Q: What surface of the target does this nanobody cover?

A: It covers a patch of helices and adjoining loops on a cytidylyltransferase from Pseudomonadota, where nonpolar side chains lie beside charged groups and exposed backbone. All structures and binding outcomes here are computational estimates, not measurements.

Q: The target sequence is: MSEGVVIVKVIIPARGGSKGVPGKNIKKLNGVPLLAYPIISAHMTKGITEVFVSTDDEEIKEVALNHDAQVIDRPSEFAQDHSLDIDVMRHAVEYLNDYDDIVQLRATTPMVKPHVLDDVIEYFLIHKGCTSLRSAHESPETAYKSFKLNEIYWGGLFDGQMEDAYDDYYNLPRQLLPKTYNPNGYVDIIRPKHFMSNDNLHGDKMLAYVTPYAHEVDTLDDFKILEAINDNNRA

The starting nanobody is: QVQLQESGGGLVQPGGSLRLSCAASGFEIDDAYNRWYRQAPGEEREFVAFISGYSSSTNYADSVKGRFTISRDNGKNTLYLQMNSLKPEDTAVYFCVAYFEDATASWGQGTQVTVSS

The predicted pose of the binder on its target:
């Protein structure tokens, strides 16, 4: 077993200009700002010793500081609708002058469990050949049954790719189709040694980690659904 | 109401030992995830030690590994930090904190530790 130092920092990107839900990152879920959920989960995780929020927004900065996170002051040029995650993470590396691997959490996947994070970190540390780790959950609806729209006609996403050239694959029972997985933002682990010198954040050896279904918060309805779920799960 | 109260700080010579206590009320100490932090004047708050609520597994900052031990006594509802082989750079106000699964936290008020000859 590796006896290396287990000091892992978390970076949570949270910009102020949310398109879907205004002020999404600070909007309260069960009375707690959305952003606070991954911050507190990180504080409850053994392998995480530092928690940073990368933001351009003063209200988000206040929430981060109130929940014991440190703040990376993000320049507005990296906080635009078209800004790329890799640019945000490169800025964070330079700001901290720290090239150690990064755990990335997201406010939009707020219900992350500390014991899962510990397991993910341990799994990543023993698989040194990967370029990143990305969490995913098994797709509730298999991608093999999804269509794309070609003008006025449906086409299957995997047309021409199935064994034996079977073209009715999207009508097969699910148990006869390969499992598919949705990347869910529960946790990513990324390597500055990779993305500081390459034009992709995750590389081509993305270590897979399957999590339980992770609820994502994109709409006001998602807030209501999660509040109902949390009320049933909390005392 | 949830409260944490630190005690056991003081003045100690280099090489000495102290045991900090953090008494919990209003919740069971083993239901929370606990950390010790420290803060020297003019410095950022620094992680010191962690103990998990679900497994009692621990972690430490590199600067204190092998010298400090976090523990808890569920019967006394108290979190501890045993600090051995103390150095002048360990001088700080030490805080205990409890983190809860409802995404809330509770902090103690801090106890001063001074390592000086």
């Amino acid at each position: 077993m590796s006896e290396g130092v287990v000091i892992v920092k978390v970076i949570i990107p949270a910009r102020g200009g949310s398109k879907g839900v205004p002020g999404k990152n600070i909007k309260k879920l069960n009375g707690v700002p959305l952003l606070a959920y991954p911050i507190i989960s990180a504080h409850m995780t053994k392998g995480i010793t530092e928690v940073f929020v990368s933001t351009d927004d003063e209200e988000i900065k206040e929430v981060a500081l109130n929940h014991d996170a440190q703040v990376i002051d993000r320049p507005s040029e990296f906080a635009q609708d078209h800004s790329l995650d890799i640019d945000v993470m490169r800025h964070a590396v330079e700001y901290l002058n720290d090239y150690d691997d990064i755990v990335q959490l997201r406010a939009t996947t707020p219900m992350v469990k500390p014991h899962v994070l510990d397991d993910v970190i341990e799994y990543f540390l023993i698989h040194k050949g990967c370029t990143s780790l990305r969490s995913a959950h098994e797709s509730p609806e298999t991608a093999y049954k999804s269509f794309k729209l070609n003008e006025i006609y449906w086409g299957g996403l995997f047309d021409g790719q199935m064994e034996d050239a079977y073209d009715d694959y999207y009508n097969l029972p699910r148990q006869l189709l390969p499992k598919t997985y949705n990347p869910n933002g529960y946790v990513d682990i990324i390597r500055p040694k990779h993305f500081m010198s390459n034009d992709n954040l995750h590389g081509d050896k993305m270590l897979a980690y399957v999590t339980p279904y992770a609820h994502e918060v994109d709409t006001l309805d998602d807030f209501k659904i999660l509040e109902a779920i949390n009320d049933n799960n909390r005392a | 109401q949830v409260q944490l109260q630190e005690s056991g700080g003081g003045l100690v010579q280099p090489g000495g030992s102290l045991r900090l206590s953090c008494a919990a009320s209003g919740f069971e100490i083993d239901d929370a995830y606990n950390r010790w932090y420290r803060q020297a004047p003019g410095e950022e708050r620094e992680f010191v030690a962690f103990i998990s609520g679900y497994s009692s597994s621990t972690n430490y900052a590199d600067s204190v590994k092998g010298r400090f031990t976090i523990s808890r006594d569920n019967g006394k509802n108290t979190l501890y930090l045993q600090m051995n082989s103390l150095k002048p750079e360990d001088t700080a106000v030490y805080f205990c904190v409890a983190y809860f699964e409802d995404a809330t936290a509770s902090w103690g008020q801090g106890t001063q530790v001074t390592v000086s000859s």

With each chain numbered sequentially, not by an antibody scheme, how do they meet?

A: From the binder's CDR1, R35 hydrogen-bonds to the backbone of target H43, T45 and I48. CDR2 lies against the loop around target K46, and CDR3 covers the helix bearing target I40 and M44. In the framework, R45 and W107 engage target D68, while F47 rests on target T49.

Q: What does the mutation Y99N do in CDR3?

A: Y99 lies across target I40, H43 and M44 and hydrogen-bonds to target D68. Replacing it is predicted to weaken binding greatly. The variant has no reliable bound arrangement, probably because asparagine is too short to cover the helix and reach D68.

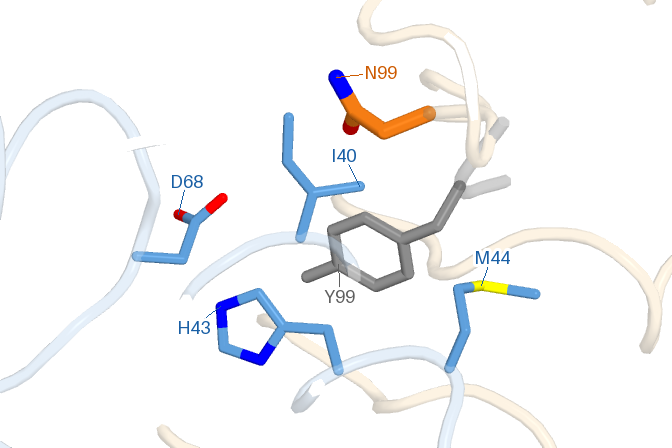
Y99N, with the old side chain in gray, the new one in orange, and target I40, H43, M44 and D68 in blue. Each close-up shows one of several predicted models, with close polar atoms joined by dashes; some don't hold up in repeat predictions, and the text doesn't count them.

Q: And next door, F100V?

A: F100 only grazes target I40 and M44. The variant is expected to be a much weaker binder, and it cannot be placed on the target with confidence. Such light contacts do not explain the loss, though the ring may support the shape of CDR3.

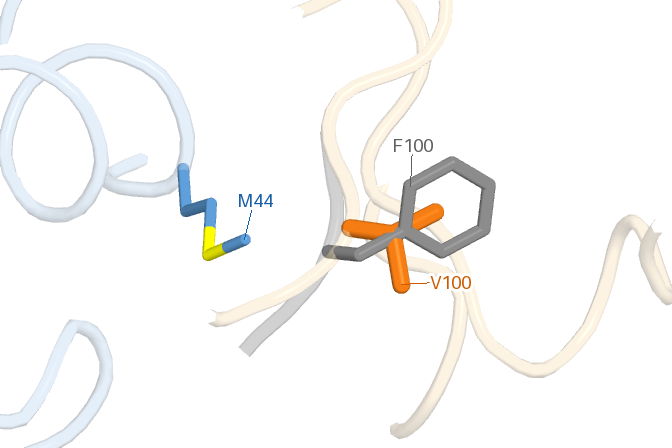
F100V beside target M44.

Q: What about F50R in CDR2?

A: F50 rests against target M44, T45 and K46. Arginine here is predicted to weaken binding sharply. No dependable pose emerges, plausibly because a flat nonpolar face gives way to a positive charge near K46.

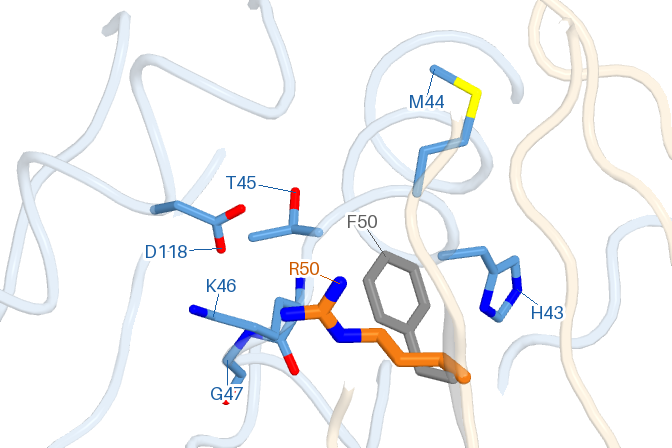
F50R laid onto the earlier pose, with target H43, M44, T45, K46, G47 and D118.

Q: How does T104S fare?

A: T104, in CDR3, brushes target V32 and I40. A far weaker binder is expected, with its position on the target left uncertain. Serine lacks only a methyl group, which might help shape the loop, but the contacts alone cannot account for this.

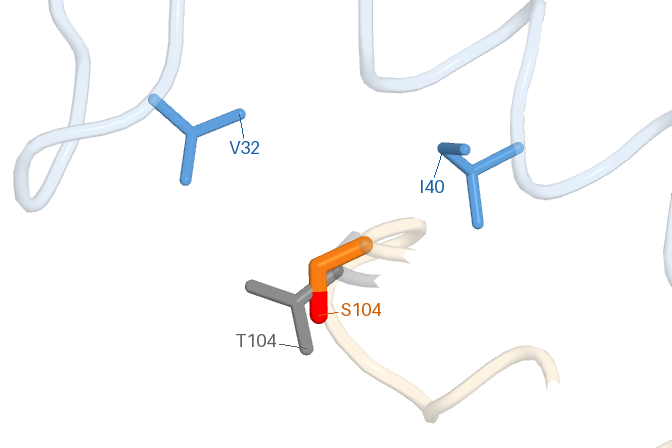
T104S overlaid on the earlier pose, near target V32 and I40.

Q: What happens with Y33Q in CDR1?

A: Y33 leans on target M44 and P114. The mutation is predicted to weaken binding. Glutamine keeps the M44 contact but loses P114, suggesting that the broad ring is better at bridging these two nonpolar residues.

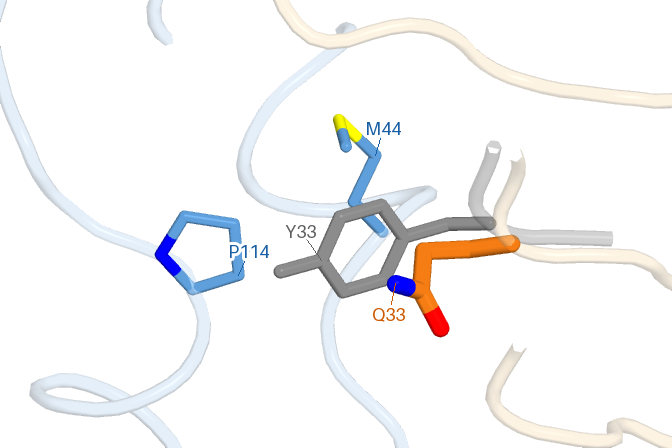
Y33Q with target M44 and P114.

Q: And N59Q in CDR2?

A: N59 sits against target K46 and hydrogen-bonds to its backbone. This variant is expected to be a much weaker binder than the current lead, still the starting design. Its modelled placement is unreliable. Glutamine offers the same amide one carbon farther out, so the backbone bond may depend on exact reach.

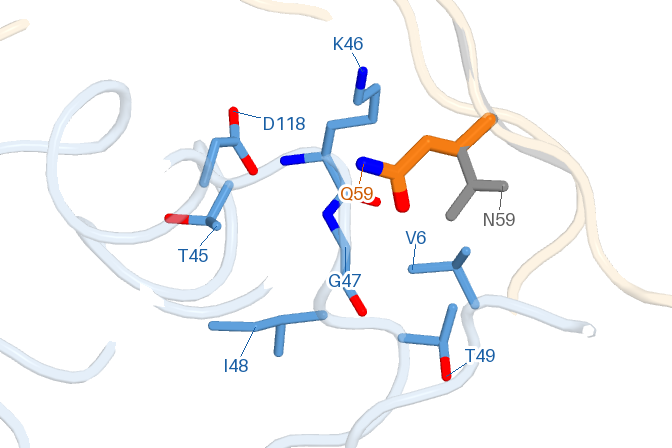
N59Q placed on the earlier pose, with nearby target residues including T45, K46, G47, I48 and T49.

Q: What does S57D do in the same loop?

A: S57 makes only glancing contact with target K46. Aspartate is predicted to strengthen binding, and the variant becomes the current lead. D57 presses against K46 and forms a salt bridge with it, although binder N59 stops packing against that lysine. The charge pairing likely outweighs the loss.

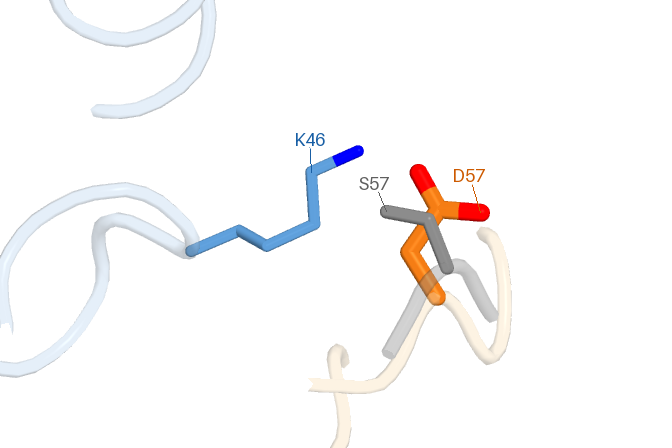
S57D next to target K46.

Q: With D57 in place, what about G53A?

A: G53, also in CDR2, has no consistent contact with the target. The variant is expected to be a stronger binder, so the current lead now carries G53A/S57D. A53 makes no steady contact either, and binder D57 loosens its packing against target K46. The contacts do not explain the gain; alanine may make the loop less flexible.

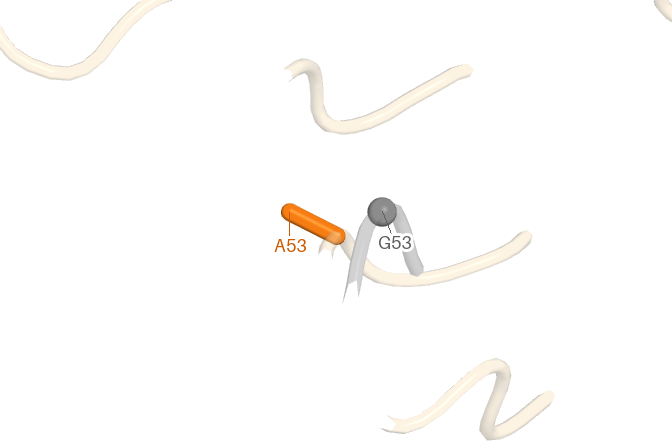
G53A, with no target residue near enough to be drawn.

Q: How does F50L compare with that lead?

A: The ring of F50 still spans target M44, T45 and K46. Leucine is predicted to weaken binding substantially. It holds only K46, and although binder D57 settles back against that lysine, the contacts with M44 and T45 are gone. Taken with F50R, this suggests that the site needs a broad aromatic face.

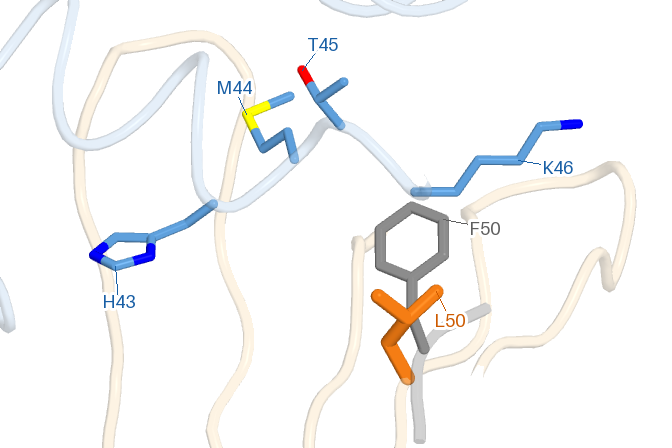
F50L with target H43, M44, T45 and K46.

Q: What comes of Y99T?

A: It removes the tyrosine that covers target I40, H43 and M44 and bonds to target D68. The expected result is a much weaker binder, with no trustworthy pose. Like asparagine, threonine can form hydrogen bonds but probably lacks the necessary reach and surface.

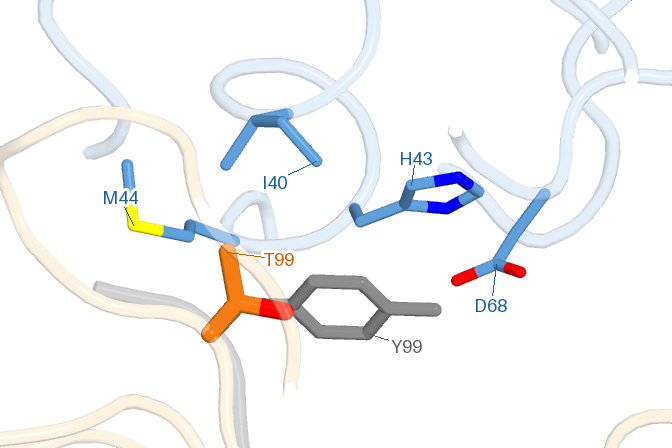
Y99T superimposed on the earlier pose, with target I40, H43, M44 and D68.

Q: And A105D, farther along CDR3?

A: A105 lies just within reach of target I40 and D68. Aspartate is predicted to weaken binding markedly. It packs against I40, but binder Y99 loses its hydrogen bond to D68. Placing a second carboxylate near D68 likely causes repulsion and disturbs that bond.

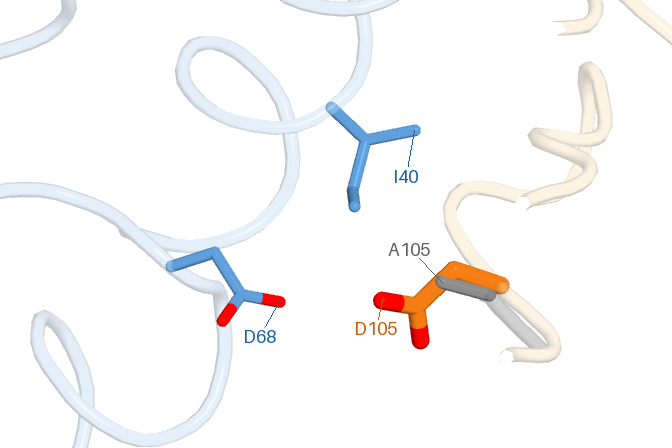
A105D near target I40 and D68.

Q: What does D57Q do?

A: In the current lead, D57 touches target K46 only lightly. The variant is expected to be a far weaker binder. The nanobody shifts, and Q57 lies against target T49 and hydrogen-bonds to its backbone. Since aspartate is favored over both serine and glutamine, its negative charge may help position CDR2 near K46 even without close packing.

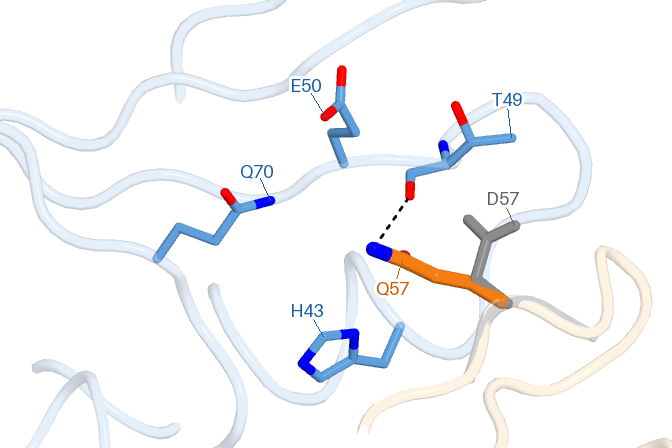
D57Q, with the old binder laid onto the new pose beside target H43, T49, E50 and Q70.

Q: What about A105N?

A: The alanine again starts with faint contacts to target I40 and D68. This mutation is predicted to strengthen binding, and it joins G53A/S57D in the current lead. N105 rests on I40 and hydrogen-bonds to both D68 and the backbone of target N66. Asparagine is about the size of aspartate, so the difference probably lies in its neutral amide, which can donate hydrogen bonds that the side chains of alanine and charged aspartate cannot.

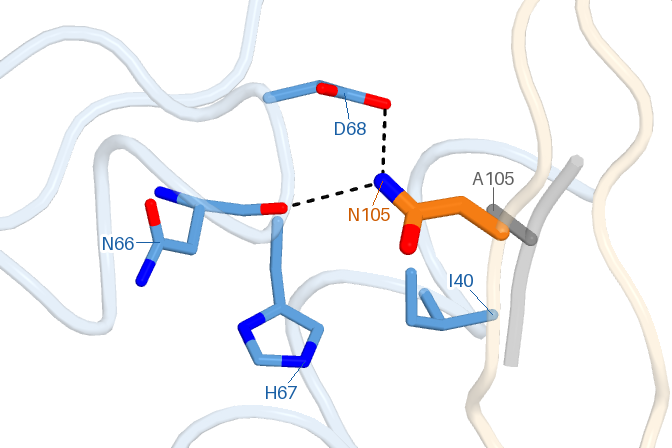
A105N among target I40, N66, H67 and D68.

Q: And F100I on that background?

A: F100 still skims target I40 and M44. A weaker binder is expected, so the mutation is not kept. Isoleucine touches the same pair just as lightly, while binder A103 trades its contact with target Y37 for target V32. As with valine, a side chain branched near the backbone may alter how CDR3 sits.

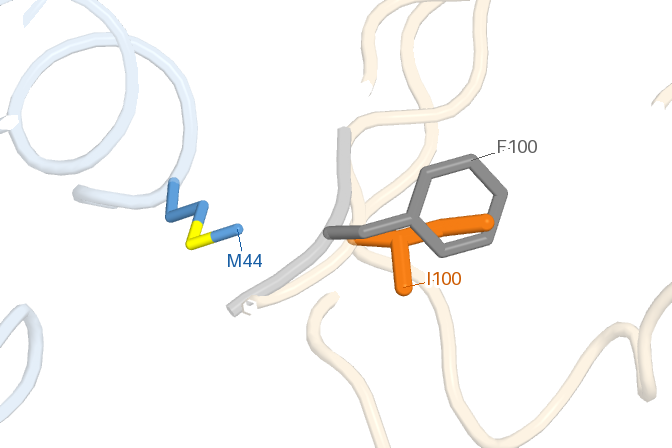
F100I alongside target M44.

Q: Which design comes out best overall?

A: The G53A/S57D/A105N variant, which is expected to be a much stronger binder than the starting nanobody and has a confidently modelled interface.

Its sequence is: QVQLQESGGGLVQPGGSLRLSCAASGFEIDDAYNRWYRQAPGEEREFVAFISAYSSDTNYADSVKGRFTISRDNGKNTLYLQMNSLKPEDTAVYFCVAYFEDATNSWGQGTQVTVSS

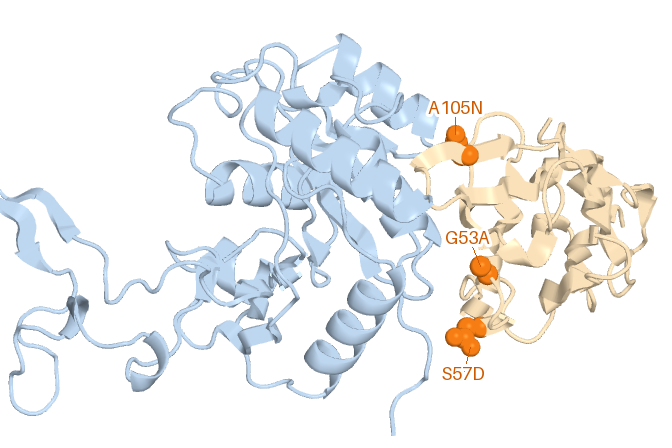
The whole final complex, with the target in pale blue, the binder in pale orange, and the side chains of G53A/S57D/A105N as orange spheres.

Q: So what does this target want from a binder?

A: The predictions favor aromatic rings around target M44: Y99 across the helix, F50 extending onto the adjoining loop, and Y33 alongside. They favor neutral hydrogen-bond donors around target D68, supplied by binder Y99, N105 and W107. Near target K46, they prefer a short amide at binder position 59 and a negative charge at 57.

Binder R35 also holds the target's backbone, and F47, K65 and A103 add packing, though no variant tests these or W107. Residues with little or no contact matter too, with alanine preferred at binder position 53, phenylalanine at 100 and threonine at 104, perhaps for loop shape.

The predictions argue against trading the aromatic rings for smaller or charged side chains, lengthening the amide at 59, neutralizing position 57, or placing an acid beside target D68.